# Substitutions in an antibody Fv against ThiS

The target is the sulfur carrier protein ThiS from a BD1-7 clade bacterium.

Target sequence: MIDVSINDQKRTFDGPLSIEAVLEETGYEARKVAVAINTNFVPRSGYAEAIIKAGDKIDILAAVQGG

Starting Fv, numbered sequentially along each chain: VH: QVQLQQSGGGSVKPGGSLKLSCSASGFNVINSWMSWVRQTPEKRLEWVASMGILGKEKYPDTVKGRFTISRDTVKNIVYLQMSSLRSEDTAMYYCVRIRRSDSYWGQGTTVTVSS VL: DVLLTQTPLSLPVSLGEQASISCRSSQSLVDDGGKNNLEWYLQKPGQSPKLLIYKVSNRASGVPDRFSGSGSGTDFTLKISRVEAEDLGIYYCFQRLFLPWTFGGGTKLEIK

Predicted starting complex, target first:
Amino acid sequence: MIDVSINDQKRTFDGPLSIEAVLEETGYEARKVAVAINTNFVPRSGYAEAIIKAGDKIDILAAVQGG
Amino acid sequence: QVQLQQSGGGSVKPGGSLKLSCSASGFNVINSWMSWVRQTPEKRLEWVASMGILGKEKYPDTVKGRFTISRDTVKNIVYLQMSSLRSEDTAMYYCVRIRRSDSYWGQGTTVTVSS
Amino acid sequence: DVLLTQTPLSLPVSLGEQASISCRSSQSLVDDGGKNNLEWYLQKPGQSPKLLIYKVSNRASGVPDRFSGSGSGTDFTLKISRVEAEDLGIYYCFQRLFLPWTFGGGTKLEIK
């Protein structure tokens, strides 16, 4: 079990996940967000390889849309 | 052992409201993408709502603005609030946890909308 | 919306025969990684739907190997090599690559 923070909300997973997998569970489209782990941005091309660890702080920033 | 126990169905007149409940055990709903799927009397299956782990809601246009998915993460319950019901909303409603390589369906709850 | 068209709508078979069910999608079900995304469900009488096949050709846990899935792009097939009585029910194809998630209209497998 690993505990992480996603947008300041505690979430618990059974084991390590990629950011790609985390985004699937959120319902956000990977092409419409920016992601940071512990304040370090993860490029979209690296989502499948970026594995979350216990204690990580994950920020998912959705694009601000004007219409 | 994952289980989804549903309740809250019934009969209402057009324009009425119902709230369906889905009690989960064997996992925490806050950590799962949860969905509602309905089966019409003609046996067609239709997706009607989903909620992601961060609370993002998704609906098809057919129910958007009338149906609301929600959850109580303390009681581990997922809800479907249905408003402005129409006769075409008559169906068996399933609570579903869809995973990549498996899925878990509740037993179904019947909703009937008729005069 | 992605329309999934199943054929046939009703498929009478004798026990031990092969059965074949087609699902055609109105648009490609290939994801960004080049993988095809189609699932098959079986709903036996009086039960909730249960997953048979995911990602076109992978059997879910506990599904007998007489079930196989194939296809790509827009055309997909479920085959049952030797139908048993427990296989009777309604089969649905399902896509969840695009919102709204959509099901095929169903194929009822029944005894001749």

All structures, and all judgments of how a change affects binding, are computed rather than measured.

## Round 1: light G33->S

Introduce light G33->S and predicted binding stays about the same. Neither glycine nor serine makes a steady target contact from this CDR-L1 position, so the added hydroxyl appears to have nothing to do. The starting design remains the reference, the best design so far.

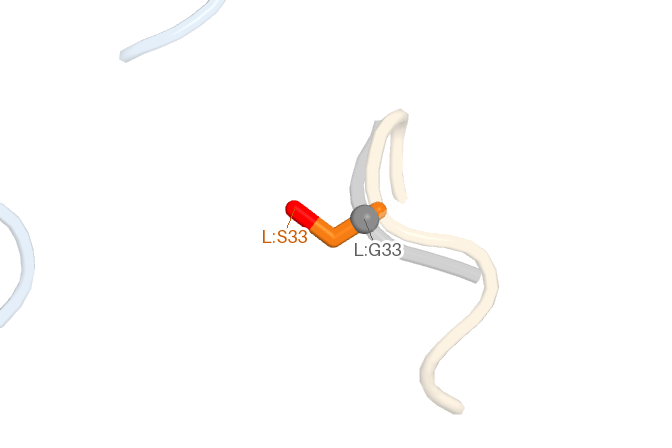
Light G33->S, with the old binder laid onto the new pose, the old residue gray and the new orange; target residues, blue in close-ups, are too distant to be drawn. Each close-up shows one of several predicted models, with close polar atoms joined by dashes; only those that persist from model to model count as bonds in the text.

## Round 2: heavy I53->R

Modeling suggests that heavy I53->R greatly loosens binding relative to the reference. This CDR-H2 isoleucine rests against target F13, E25 and T26, while its backbone hydrogen-bonds to target R11 and to the backbone of target E25. The arginine variant has no reliable pose. A long, charged side chain probably fits poorly where a compact hydrocarbon sits beside two backbone bonds.

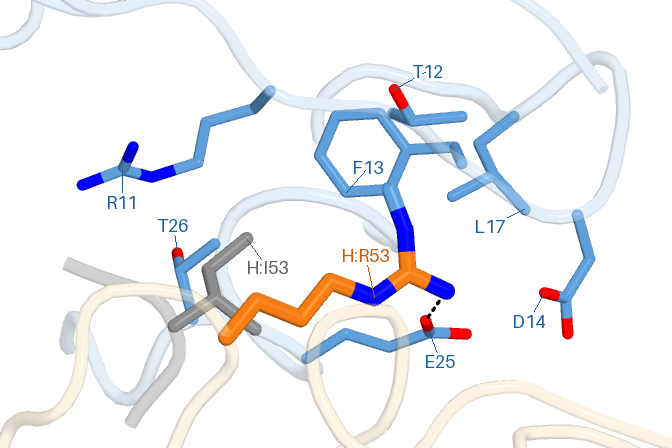
Heavy I53->R among target residues including R11, F13, E25 and T26.

## Round 3: heavy K56->G

Computed binding strength for the heavy K56->G variant is far lower than for the reference. The CDR-H2 lysine lies against target Y28, and with glycine the complex cannot be placed confidently. Glycine offers the aromatic ring no side chain and also makes a loop more flexible; either could contribute.

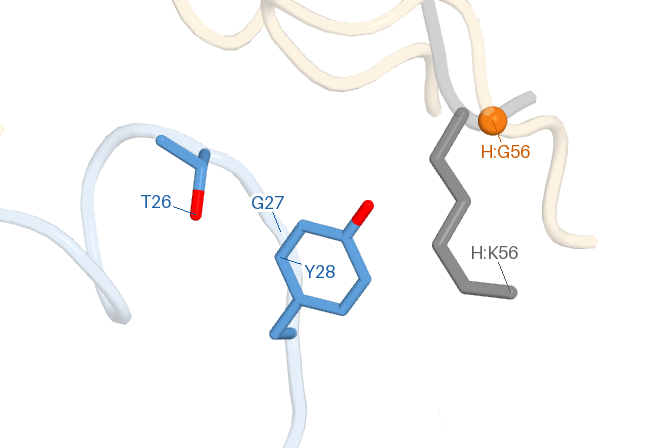
Heavy K56->G beside target T26, G27 and Y28.

## Round 4: heavy N31->D and light D32->S

The variant with heavy N31->D and light D32->S is expected to bind the target worse. Heavy N31, in CDR-H1, touches target T12 and hydrogen-bonds to its backbone, whereas light D32 only grazes target R31. The new pose is uncertain. Aspartate lacks the amide donor of asparagine, a plausible cause, but the two substitutions cannot be judged separately.

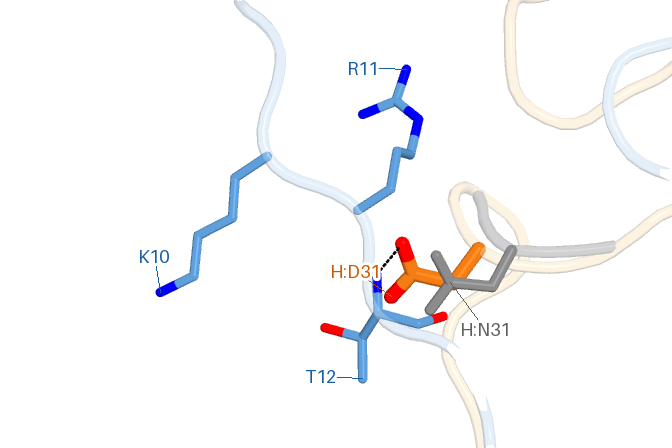
Heavy N31->D beside target K10, R11 and T12.

## Round 5: heavy I53->E

On this prediction, heavy I53->E would make binding much weaker. No dependable arrangement replaces the packing of isoleucine against target F13, E25 and T26. Charges of both signs now fare badly here, which points to the cost of burying a charge or losing the isoleucine's shape.

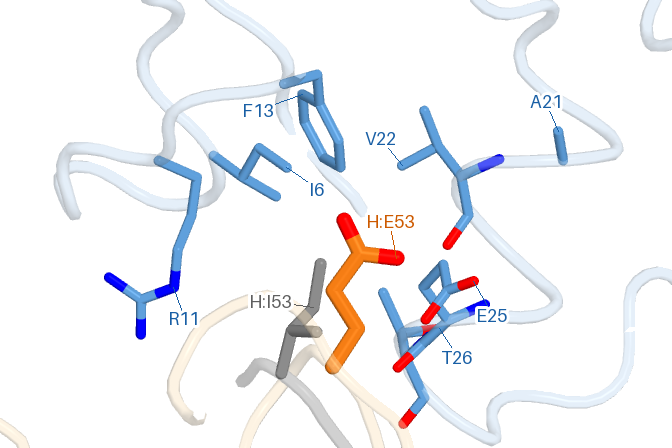
Heavy I53->E laid onto the reference pose, with target residues including R11, F13, E25 and T26.

## Round 6: heavy N31->L

Heavy N31->L is worth a look because it severely impairs predicted binding. Leucine is close to asparagine in size, but its side chain cannot hydrogen-bond to the backbone of target T12. The variant finds no settled pose, suggesting that bulk alone does not replace the amide.

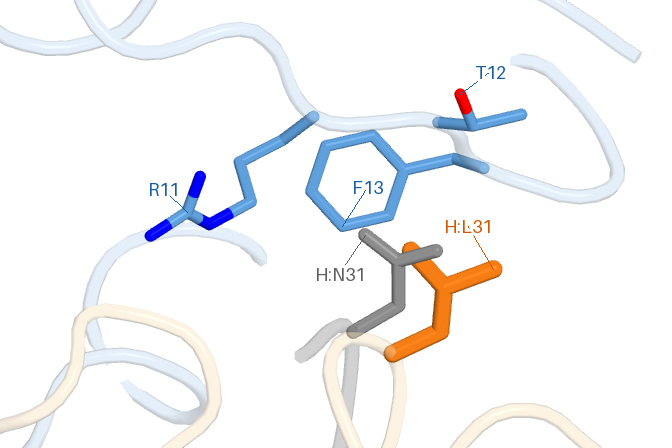
Heavy N31->L laid onto the reference pose, with target R11, T12 and F13.

## Round 7: heavy G52->K

Introduce heavy G52->K and what you get is a steep decline in predicted binding. The glycine only brushes target E25 and T26, yet the lysine variant cannot be positioned reliably. Glycine may matter for the room it leaves, letting neighboring heavy I53 approach the target backbone.

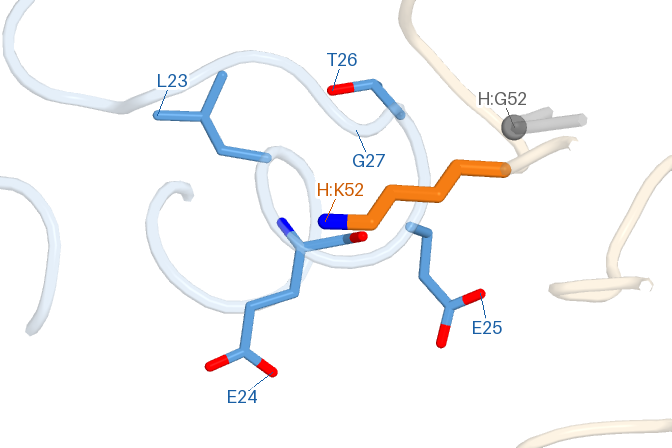
Heavy G52->K laid onto the reference pose, with target residues L23 through G27.

## Round 8: heavy N31->G

Modeling suggests that heavy N31->G loosens binding sharply. The side chain that meets target T12 is gone, and the binding geometry becomes doubtful. Since glycine adds neither bulk nor charge, the result supports the idea that asparagine makes a useful contact of its own.

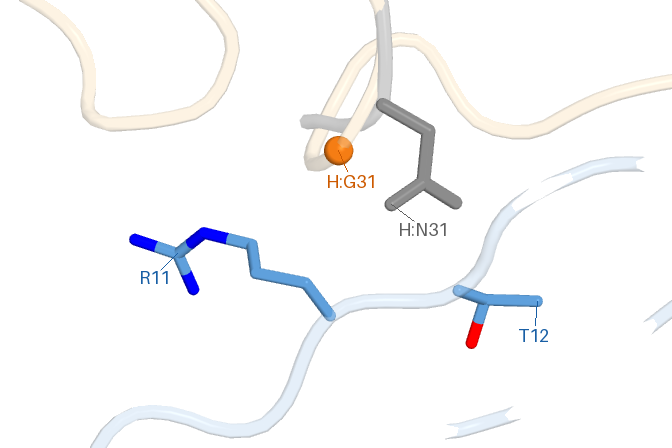
Heavy N31->G beside target R11 and T12.

## Round 9: heavy I53->K

Predicted binding strength for the heavy I53->K variant falls far below that of the reference. No trustworthy pose emerges. Lysine has a hydrocarbon stem, but it is flexible, unbranched and tipped with a charge, and probably cannot reproduce the fit of isoleucine against target F13 and T26.

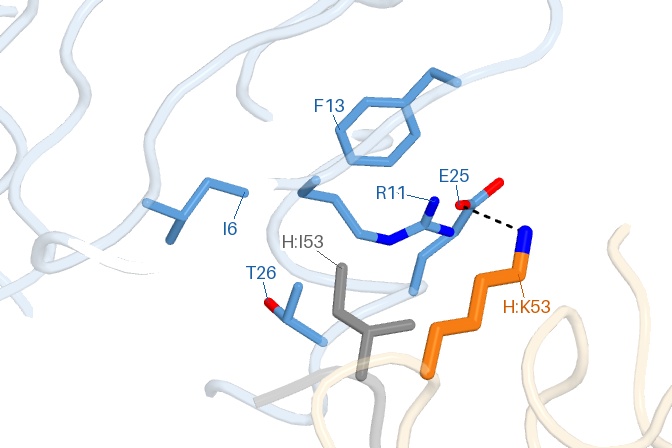
Heavy I53->K with target I6, R11, F13, E25 and T26.

## Round 10: heavy I53->V

The heavy I53->V variant is predicted to bind worse, though the loss is smaller than with the charged replacements. Its pose is also uncertain. Valine keeps the branching and nonpolar character of isoleucine but is one carbon smaller, so the site by target F13, E25 and T26 seems to need the full volume.

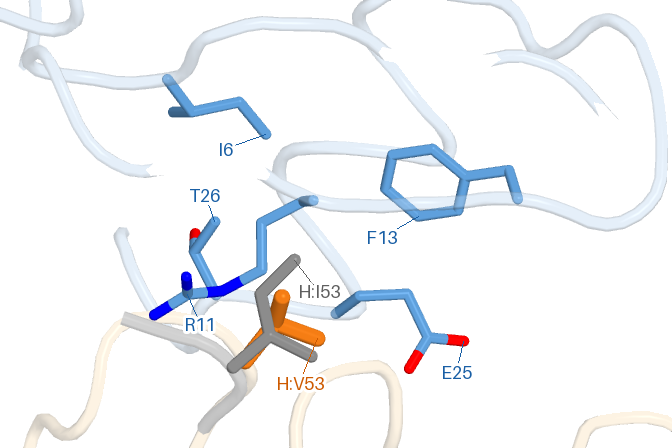
Heavy I53->V laid onto the reference pose, with target I6, R11, F13, E25 and T26.

## Round 11: light D32->V and light K35->R

On this prediction, light D32->V together with light K35->R would make binding stronger. Both lie in CDR-L1. Valine, like the aspartate before it, only skims target R31. Light K35 has no steady partner, but arginine forms a salt bridge with target E20, a pairing suited to its broad guanidinium group. Light D31 also comes near target E20, a potentially repulsive approach.

The salt bridge is an attractive explanation, although neither substitution is tested alone. Both carry forward into the new reference.

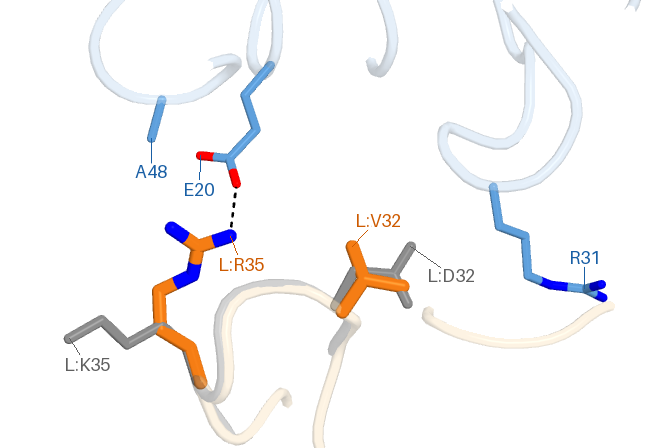
Light D32->V and light K35->R, with the old binder laid onto the new pose, near target E20, R31 and A48.

## Round 12: heavy N31->H and light R35->L

The pairing of heavy N31->H and light R35->L merits attention because it greatly impairs computed binding. Histidine puts a ring in place of the amide that bonds to target T12, and leucine cannot keep the salt bridge to target E20. The complex is poorly defined, and either change, or both, could be responsible.

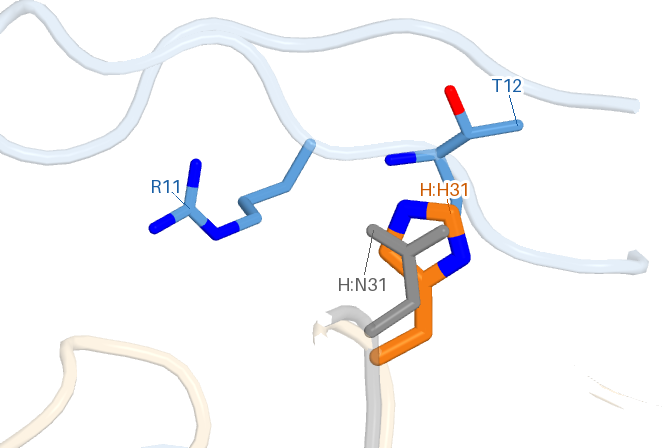
Heavy N31->H laid onto the reference pose, with target R11 and T12.

## Round 13: heavy L54->A

Introduce heavy L54->A and the result is a large drop in predicted binding. In the reference, this CDR-H2 leucine nestles against target I6, Q9 and T26. The alanine variant lacks a convincing pose, probably because a methyl group is too short to cover that surface.

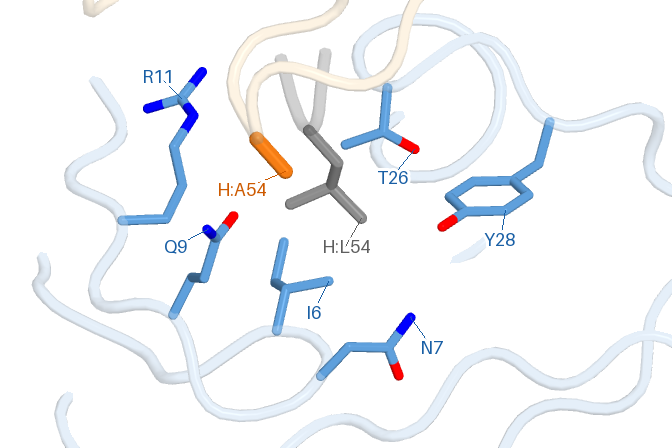
Heavy L54->A among target residues including I6, N7, Q9 and T26.

## Round 14: heavy I53->W

Modeling suggests that heavy I53->W leaves binding far looser than in the reference. The variant cannot be docked with confidence. Tryptophan is largely nonpolar, but its wide, rigid ring likely overfills the space by target F13, E25 and T26. Hydrophobicity alone does not appear sufficient.

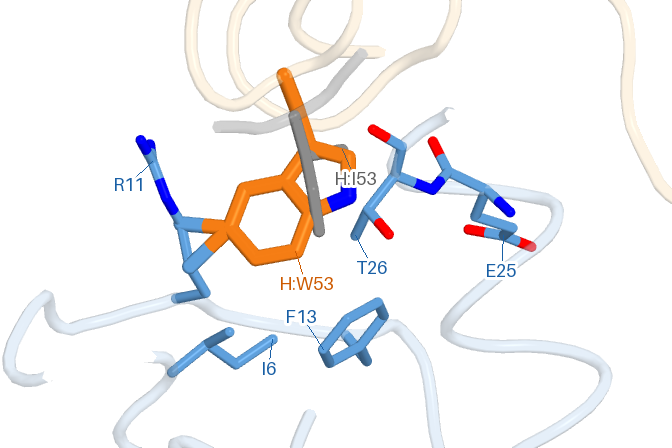
Heavy I53->W with target I6, R11, F13, E25 and T26.

## Round 15: heavy K56->L

Modeled binding strength for the heavy K56->L variant is higher than for the reference. Leucine lies against target Y28 just as lysine does. Taken with the loss on changing to glycine, this suggests that the tyrosine favors a hydrocarbon neighbor and has no need of the charge. Leucine supplies that surface with less flexibility to give up, and the substitution joins the reference.

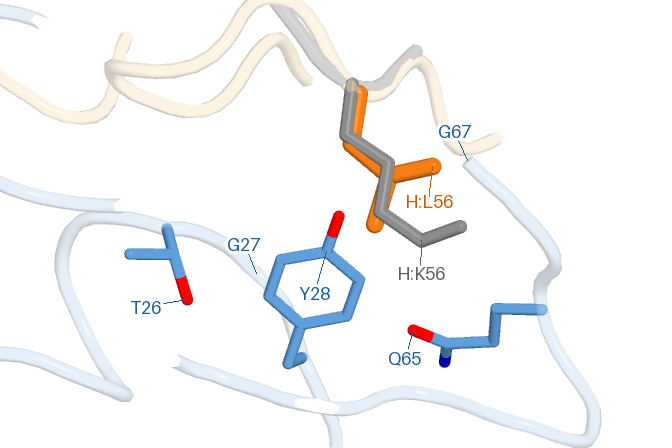
Heavy K56->L with target T26, G27, Y28, Q65 and G67.

## Round 16: heavy I53->N

The heavy I53->N variant is expected to bind much worse. The reference isoleucine now presses against target R11 as well as F13, E25 and T26, and keeps its backbone hydrogen bonds. Asparagine yields no secure pose. Even without a charge or excess bulk, a polar side chain seems a poor match.

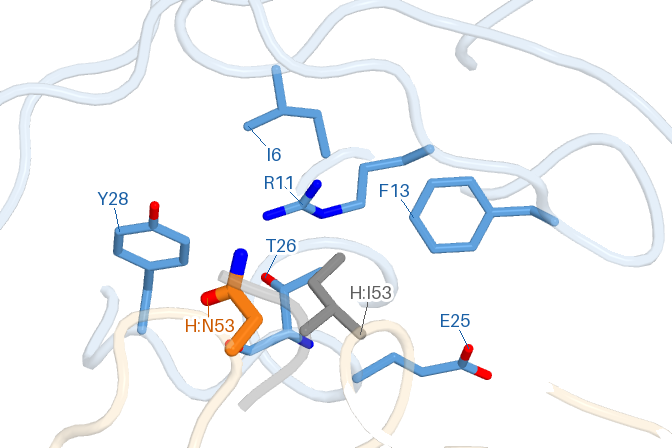
Heavy I53->N with target I6, R11, F13, E25, T26 and Y28.

## Round 17: light G33->S

On this prediction, light G33->S, now made in the current reference, would leave binding about the same. Glycine has no steady contact, and serine just reaches target E20. So marginal a touch apparently adds little, and the reference keeps glycine.

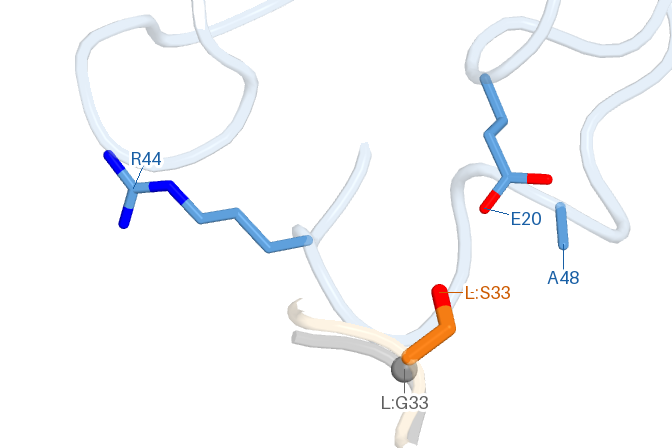
Light G33->S with target E20, R44 and A48.

## Round 18: heavy W33->L

Heavy W33->L is worth a look because it greatly improves predicted binding. The CDR-H1 tryptophan spreads over target E25, T26 and G27. Leucine lies against only E25 of these and preserves the hydrogen bond from its own backbone to that residue.

Contacts also change across the light chain. Light V32 gains packing against target R44, light L99 meets target E29, and light R35 moves its salt bridge from target E20 to E49. The smaller side chain may let the target settle differently against the Fv, trading local contact for a better overall fit. The substitution is kept.

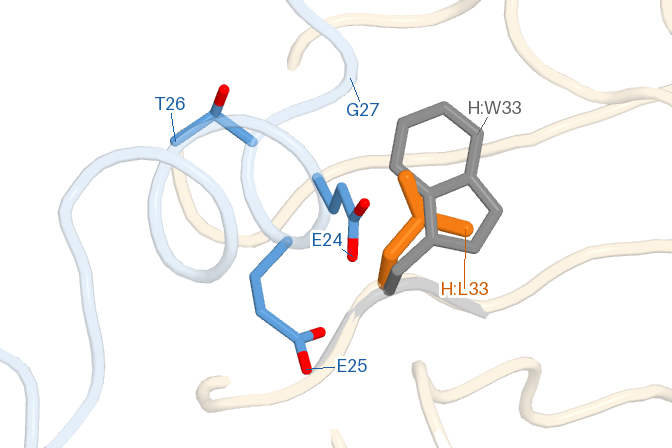
Heavy W33->L with target E24, E25, T26 and G27.

## The resulting design

The best design combines heavy W33->L and K56->L with light D32->V and K35->R. It is predicted to bind far better than the starting Fv, and its interface is modeled with confidence.

Final sequence: VH: QVQLQQSGGGSVKPGGSLKLSCSASGFNVINSLMSWVRQTPEKRLEWVASMGILGLEKYPDTVKGRFTISRDTVKNIVYLQMSSLRSEDTAMYYCVRIRRSDSYWGQGTTVTVSS VL: DVLLTQTPLSLPVSLGEQASISCRSSQSLVDVGGRNNLEWYLQKPGQSPKLLIYKVSNRASGVPDRFSGSGSGTDFTLKISRVEAEDLGIYYCFQRLFLPWTFGGGTKLEIK

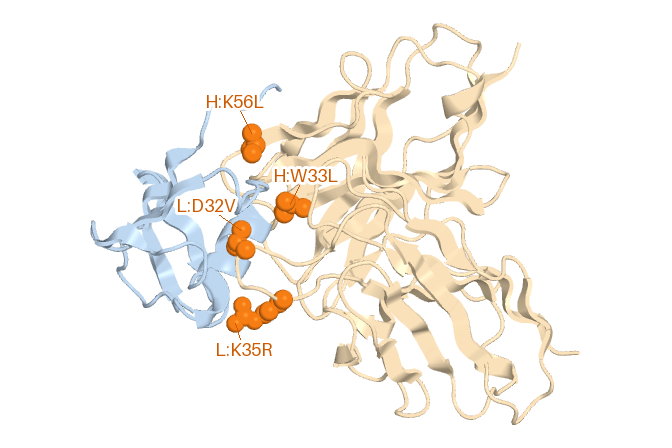
The whole final complex, with the target pale blue, the binder pale orange and the side chains that differ from the start as orange spheres.

## What ThiS wants from a binder

The predictions favor a closely fitted, nonpolar CDR-H2. Heavy I53 is central, packing against target R11, F13, E25 and T26 while making backbone hydrogen bonds. Around it, they favor glycine at heavy 52, leucine at heavy 54 to reach target I6 and T26, and leucine at heavy 56 against target Y28. In CDR-H1, the preferences are an amide at heavy 31 for the backbone of target T12, and leucine over tryptophan at heavy 33.

Basic side chains meet the target's glutamates in the final model: heavy R100 and light K55 pair with target E20, light R96 with target E24, and light R35 with target E49. Light V32, F98 and L99 add nonpolar contact around target E29 to R31. The individual value of these contacts is untested.

The predictions argue against charged, polar, smaller or bulkier replacements at heavy 53, a long side chain at heavy 52, trimming heavy 54 or 56 to a minimal residue, and giving up the asparagine at heavy 31.